The target is a YchJ family protein from Thiomicrospira.

Target sequence: MLNSNNSLPKSSKGCACTSGKKYSDCCQPLHNKTQPALTAEALMRSRFSGFCLGLTDYLLKSWCDTTRPNDLDLTDQPNWLKLVIYQTHMGLEKHAIGTVEFGAFYQHGEKLEEMREISQFQRNSNGQWCYLSGEIIS

Starting nanobody, numbered sequentially along the chain: QVQLQESGGGLVQPGGSLRLSCAASGTTYSWGTMGWYRQAPGKERELVASINIFGITKYAESVEGRFTISRDNVKNTLYLQMNSLKPEDTAMYYCRDNFRGSWGQGTQVTVSS

All structures and binding effects described here were inferred by computation rather than observed.

S50R, in the binder's CDR2, was predicted to favor binding. Ser50 had no consistent contact with the target, whereas the longer, positively charged arginine lay against target Asp76 and formed a salt bridge with it. Binder Lys58 gave up its own bridge to that aspartate, and binder Thr33 gained a backbone hydrogen bond to target Asp73. This design became the template.

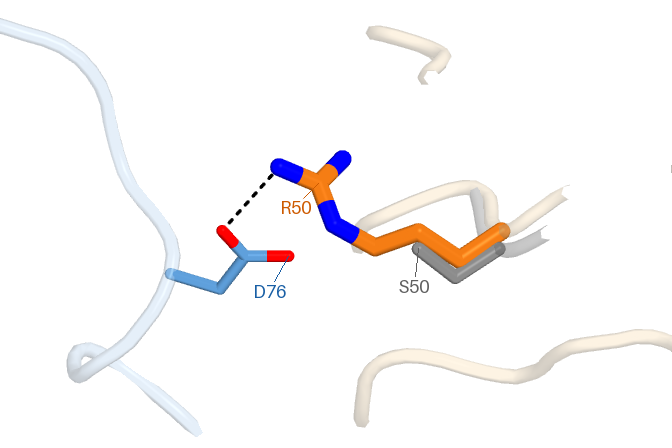
S50R beside target Asp76, with the old side chain in gray, the new one in orange and the target in blue. In every panel, a dashed line is a polar contact in that particular model; the discussion ignores those that don't recur across predictions.

Predicted affinity following N52S turned out far lower. Binder Asn52 had rested against target Asp76 and hydrogen-bonded to its backbone. The serine design could not be placed reliably, so I can only infer that the shorter side chain fell short of that bond. The template kept Asn52.

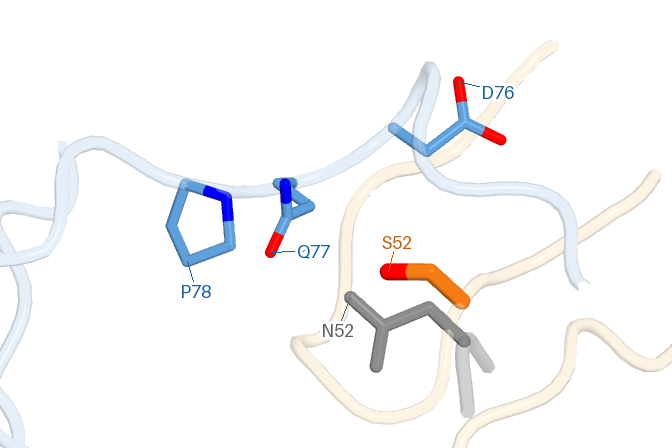
N52S with target Asp76, Gln77 and Pro78.

F54I left the nanobody about as good a binder in the model. Binder Phe54 had nestled among target Phe51, Gln77, Pro78, Trp80 and Met115. With isoleucine, the nanobody docked differently and the side chain met target Pro78 and Tyr106, an arrangement that may have offset the lost contacts. The replacement was not kept.

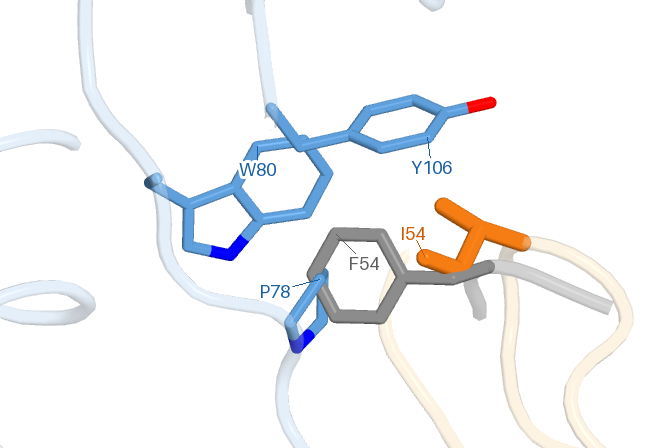
F54I with target Pro78, Trp80 and Tyr106, the old binder superimposed on the new pose.

With G32T, the design ranked above the template in predicted binding. Gly32, in the binder's CDR1, had only grazed target Asp73, and threonine supplied a side chain that packed against it. That added surface apparently outweighed the loss of contact between binder Phe99 and target Leu72. The template now carried S50R+G32T.

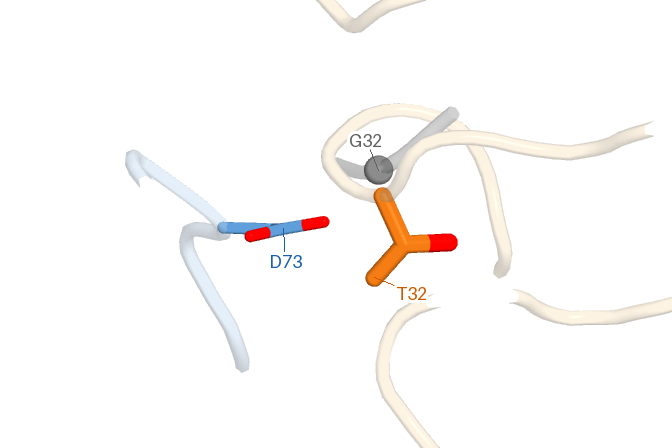
G32T next to target Asp73.

On this new template, F54I pushed computed binding sharply downward. The nanobody again shifted, trading the phenyl ring's broad contacts for isoleucine against target Pro78 and Tyr106. These contacts don't explain why the same exchange was tolerated before G32T, but they show why a neutral replacement needs rechecking in each new background. Phe54 stayed.

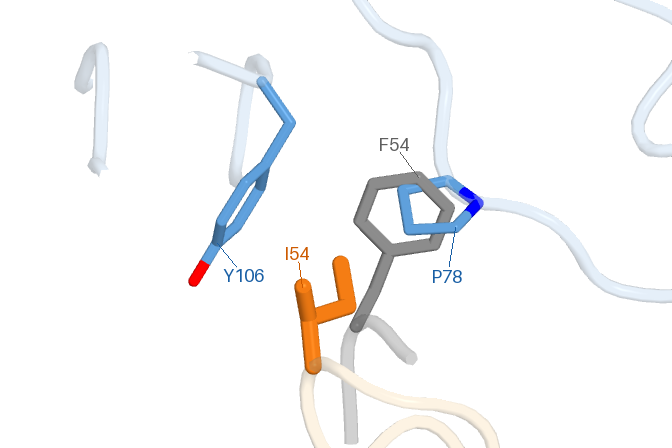
F54I with target Pro78 and Tyr106, the old binder overlaid on the new pose.

When I56W was modeled, the complex was strongly destabilized. Binder Ile56 had fitted against target Pro78 and Tyr106, while the tryptophan design found no dependable binding mode. The indole was probably too bulky for that spot, and the template was unchanged.

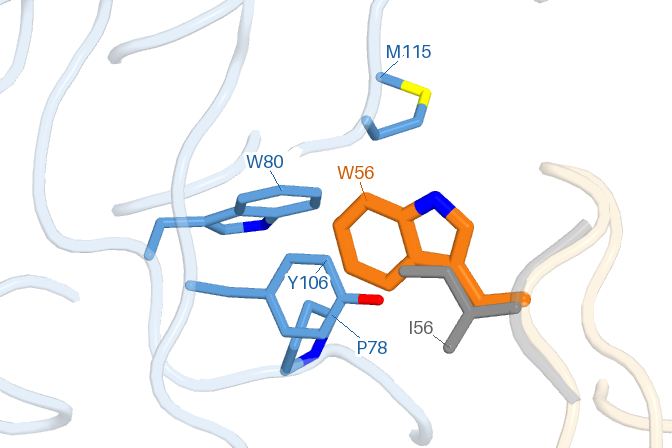
I56W laid onto the earlier design's pose, with target Pro78, Trp80, Tyr106 and Met115.

R50K was predicted to disfavor binding. Lysine preserved the salt bridge to target Asp76 but lost arginine's packing against it. Charge therefore seemed to be only part of the benefit, with the broad, flat guanidinium group offering a fit that lysine's small amine could not. Arg50 was retained.

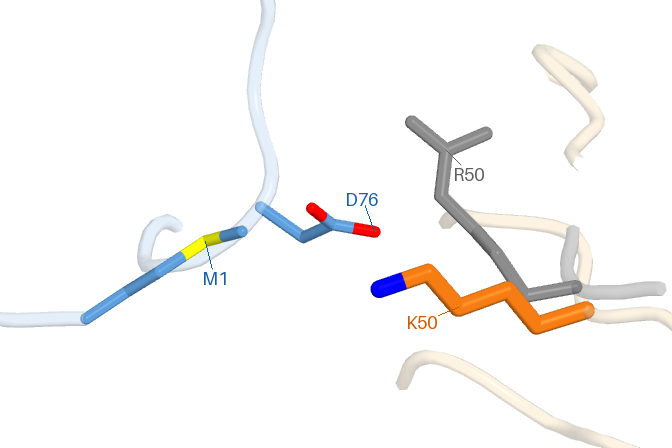
R50K with target Met1 and Asp76.

Computed affinity after I53P came out much lower. Binder Ile53 had only brushed target Phe51, Leu72, Asp73 and Leu74, yet the proline design yielded no trustworthy complex and was dropped. Proline restricts the backbone and removes its amide hydrogen, so it may have distorted the loop that positions binder Asn52 and Phe54.

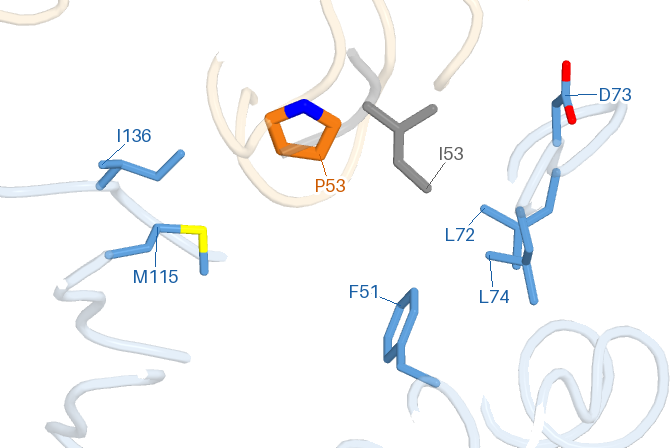
I53P among target Phe51, Leu72, Asp73, Leu74, Met115 and Ile136.

R100Q, in CDR3, left the nanobody a weaker predicted binder. Binder Arg100 had formed a salt bridge with target Asp71, whereas neutral glutamine made no lasting contact. A new hydrogen bond from binder Thr32 to target Asp73 apparently did not make up for the missing charge pair, and the template kept Arg100.

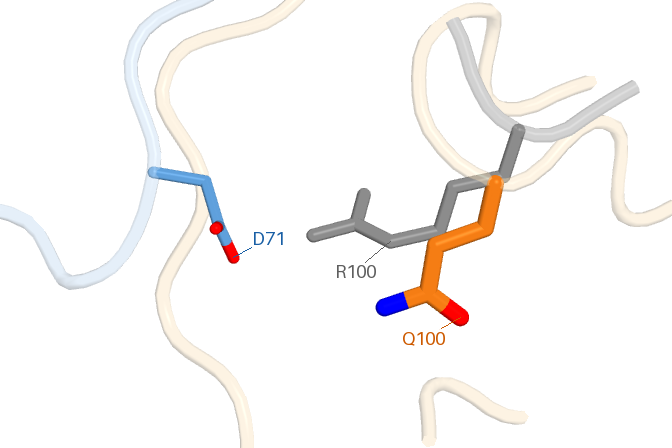
R100Q beside target Asp71.

With R50D, the design fell far below the template in modeled binding. Arginine's salt bridge and packing with target Asp76 gave way to a complex too uncertain to interpret. Setting one carboxylate near another presumably turned attraction into repulsion, in line with the milder cost of lysine here. The replacement was discarded.

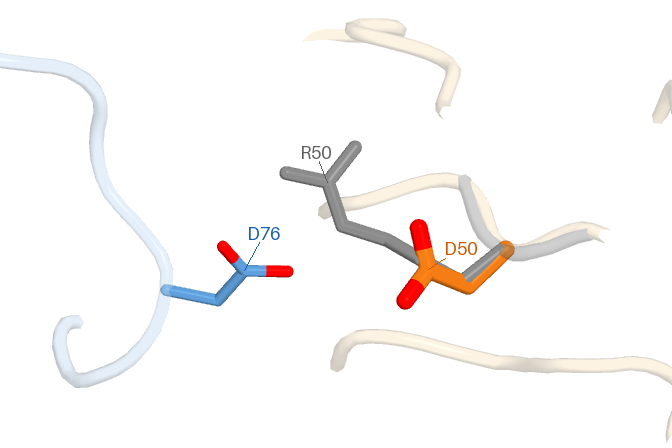
R50D placed on the earlier design's pose, with target Asp76.

I53K drove predicted binding steeply downward. Isoleucine's glancing contacts had been mostly with nonpolar target residues, namely Phe51, Leu72 and Leu74, and the lysine design had no well-defined placement. Burying a charge there was probably costly. Together with the proline result, this suggested that even a lightly engaged residue can be hard to replace, and Ile53 remained.

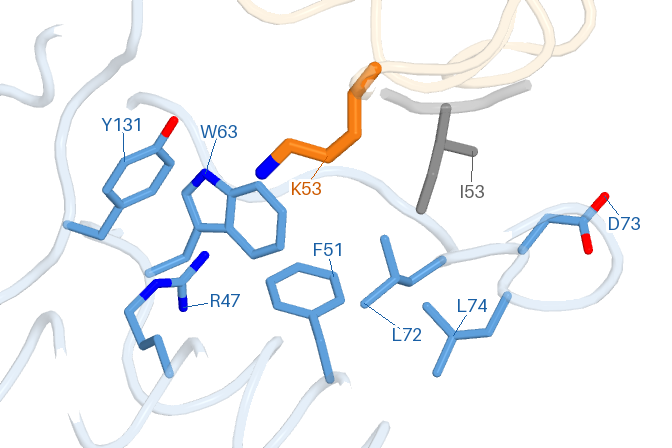
I53K with target Arg47, Phe51, Trp63, Leu72, Asp73, Leu74 and Tyr131.

When T28D was modeled, the complex was stabilized. Neither threonine nor aspartate at this CDR1 position made a persistent contact with the target, although binder Thr33 gained a hydrogen bond to target Asp73. An indirect effect on the loop's shape is plausible, but no direct contact explains the gain. The template became S50R+G32T+T28D.

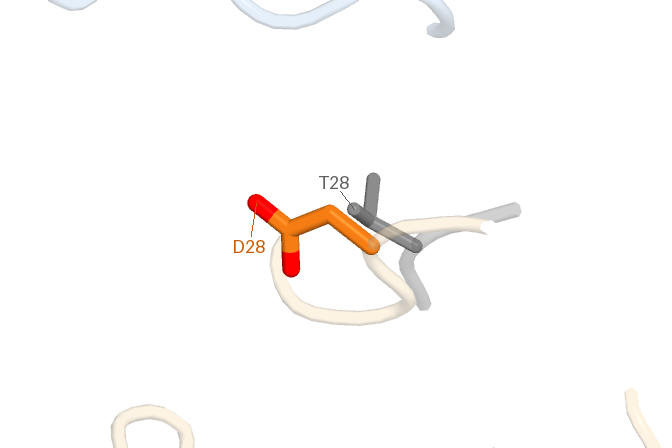
T28D, with no target residue near enough to be drawn.

F54I, applied to this template, was predicted to disfavor binding heavily. Binder Phe54 had still been held by target Phe51, Gln77, Pro78, Trp80 and Met115, and this time isoleucine produced no credible alternative placement. A flat ring likely suited that largely aromatic and nonpolar patch, and the later templates may have been less able to compensate by shifting. The template kept its phenylalanine.

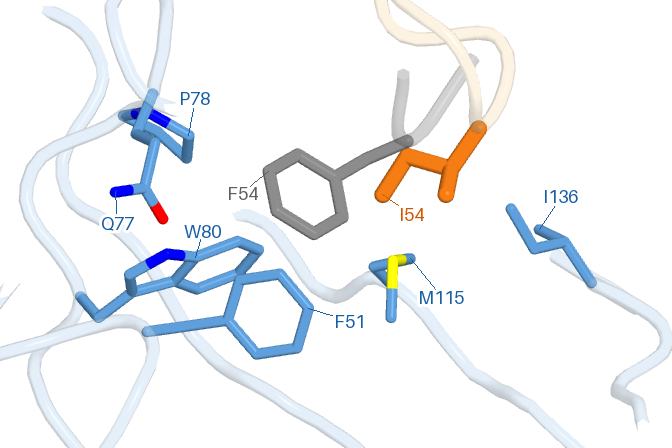
F54I superimposed on the earlier design's pose, with target Phe51, Gln77, Pro78, Trp80, Met115 and Ile136.

With F99L, the design ranked below the template in expected affinity. Leucine touched target Asp71 and Asp73 as phenylalanine had, but the surroundings rearranged. Binder Thr32 and Ile53 lost their packing against target Asp73, as did binder Thr33 against target Asp76. In exchange, binder Thr32 hydrogen-bonded to target Asp73, binder Asn52 bonded to the backbone of target Thr75, and binder Lys58 leaned on target Asp76. The ring may have helped seat the neighboring loops, and it was retained.

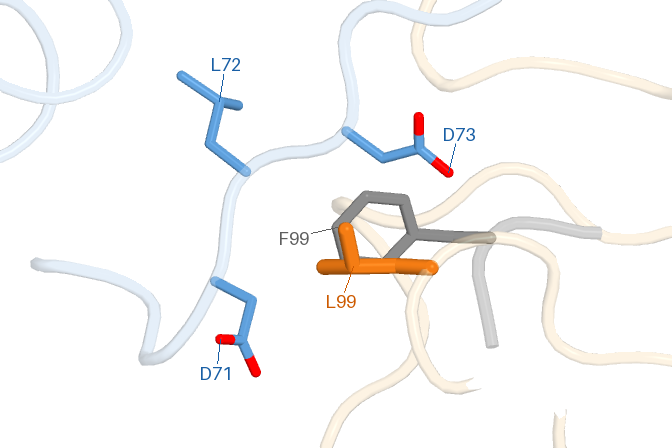
F99L with target Asp71, Leu72 and Asp73.

N52Q pushed computed binding downward. Glutamine kept the backbone hydrogen bond and packing with target Asp76, added a bond to its side chain and reached target Gln77. Elsewhere, binder Thr33 lost a hydrogen bond to target Asp73, binder Ile53 moved from target Asp73 to Phe51, and binder Phe54 lost touch with target Gln77. The extra methylene seemed to gain local contacts at its neighbors' expense, so Asn52 stayed.

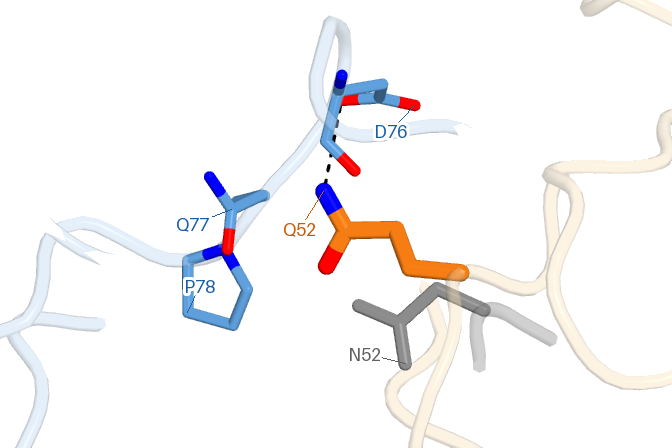
N52Q with target Asp76, Gln77 and Pro78.

When F99Y was modeled, the stability of the complex was essentially unaffected. Tyrosine lay against target Asp71 and Asp73 just as phenylalanine had, and its hydroxyl added no bond to the target. Set beside the leucine result, this pointed to the aromatic ring as the useful feature. The template was left as it was.

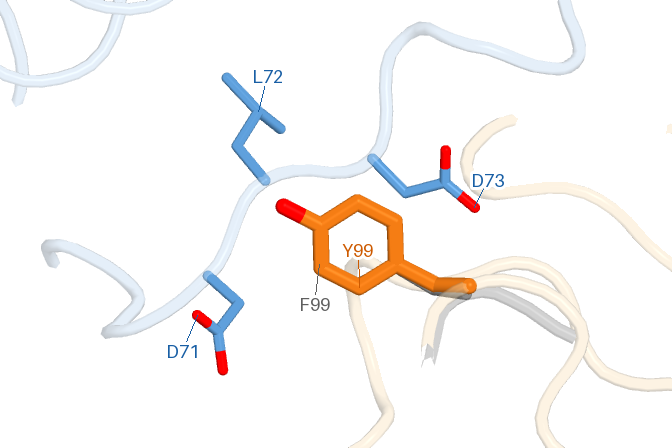
F99Y with target Asp71, Leu72 and Asp73.

The best design overall was T28D+G32T+S50R, which had a confidently modeled interface and was predicted to bind far better than the starting nanobody.

Final sequence: QVQLQESGGGLVQPGGSLRLSCAASGTDYSWTTMGWYRQAPGKERELVARINIFGITKYAESVEGRFTISRDNVKNTLYLQMNSLKPEDTAMYYCRDNFRGSWGQGTQVTVSS

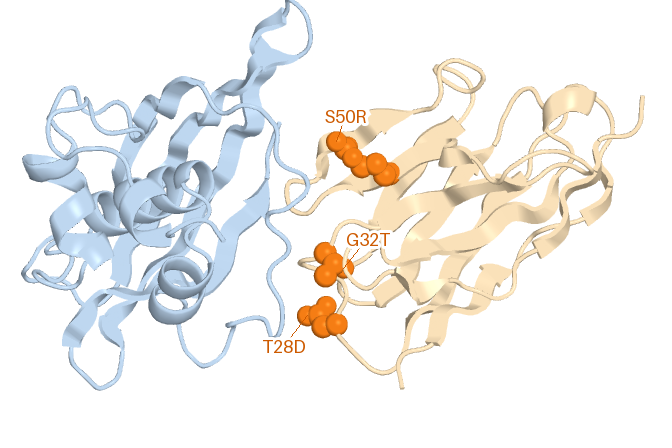
The whole final complex, with the target in pale blue, the binder in pale orange and the side chains of T28D+G32T+S50R as orange spheres.

Overall, the predictions favored a binder that complemented the target's acidic loop at Asp71, Asp73 and Asp76. That meant arginine at binder position 50 for target Asp76, and at position 100 for target Asp71. Compact polar residues filled in around them, with binder Thr32 against target Asp73, binder Thr33 hydrogen-bonding to target Asp73 and Asp76, and binder Asn52 reaching the latter's backbone. Aspartate at binder position 28 helped without a steady contact of its own.

The models also favored aromatic and nonpolar support: binder Phe54 in the patch around target Phe51, Pro78, Trp80 and Met115, isoleucines at binder positions 53 and 56, and phenylalanine or tyrosine at 99. Binder Trp31 covered target Trp63, Pro69 and Leu72 and paired its backbone with that of target Asp73, although, like binder Thr33, it was never varied.

In the binder, the predictions argued against an acid or even lysine at 50, a shorter or longer side chain at 52, proline or lysine at 53, isoleucine at 54 once Thr32 was present, tryptophan's bulk at 56, and losing the ring at 99 or the charge at 100.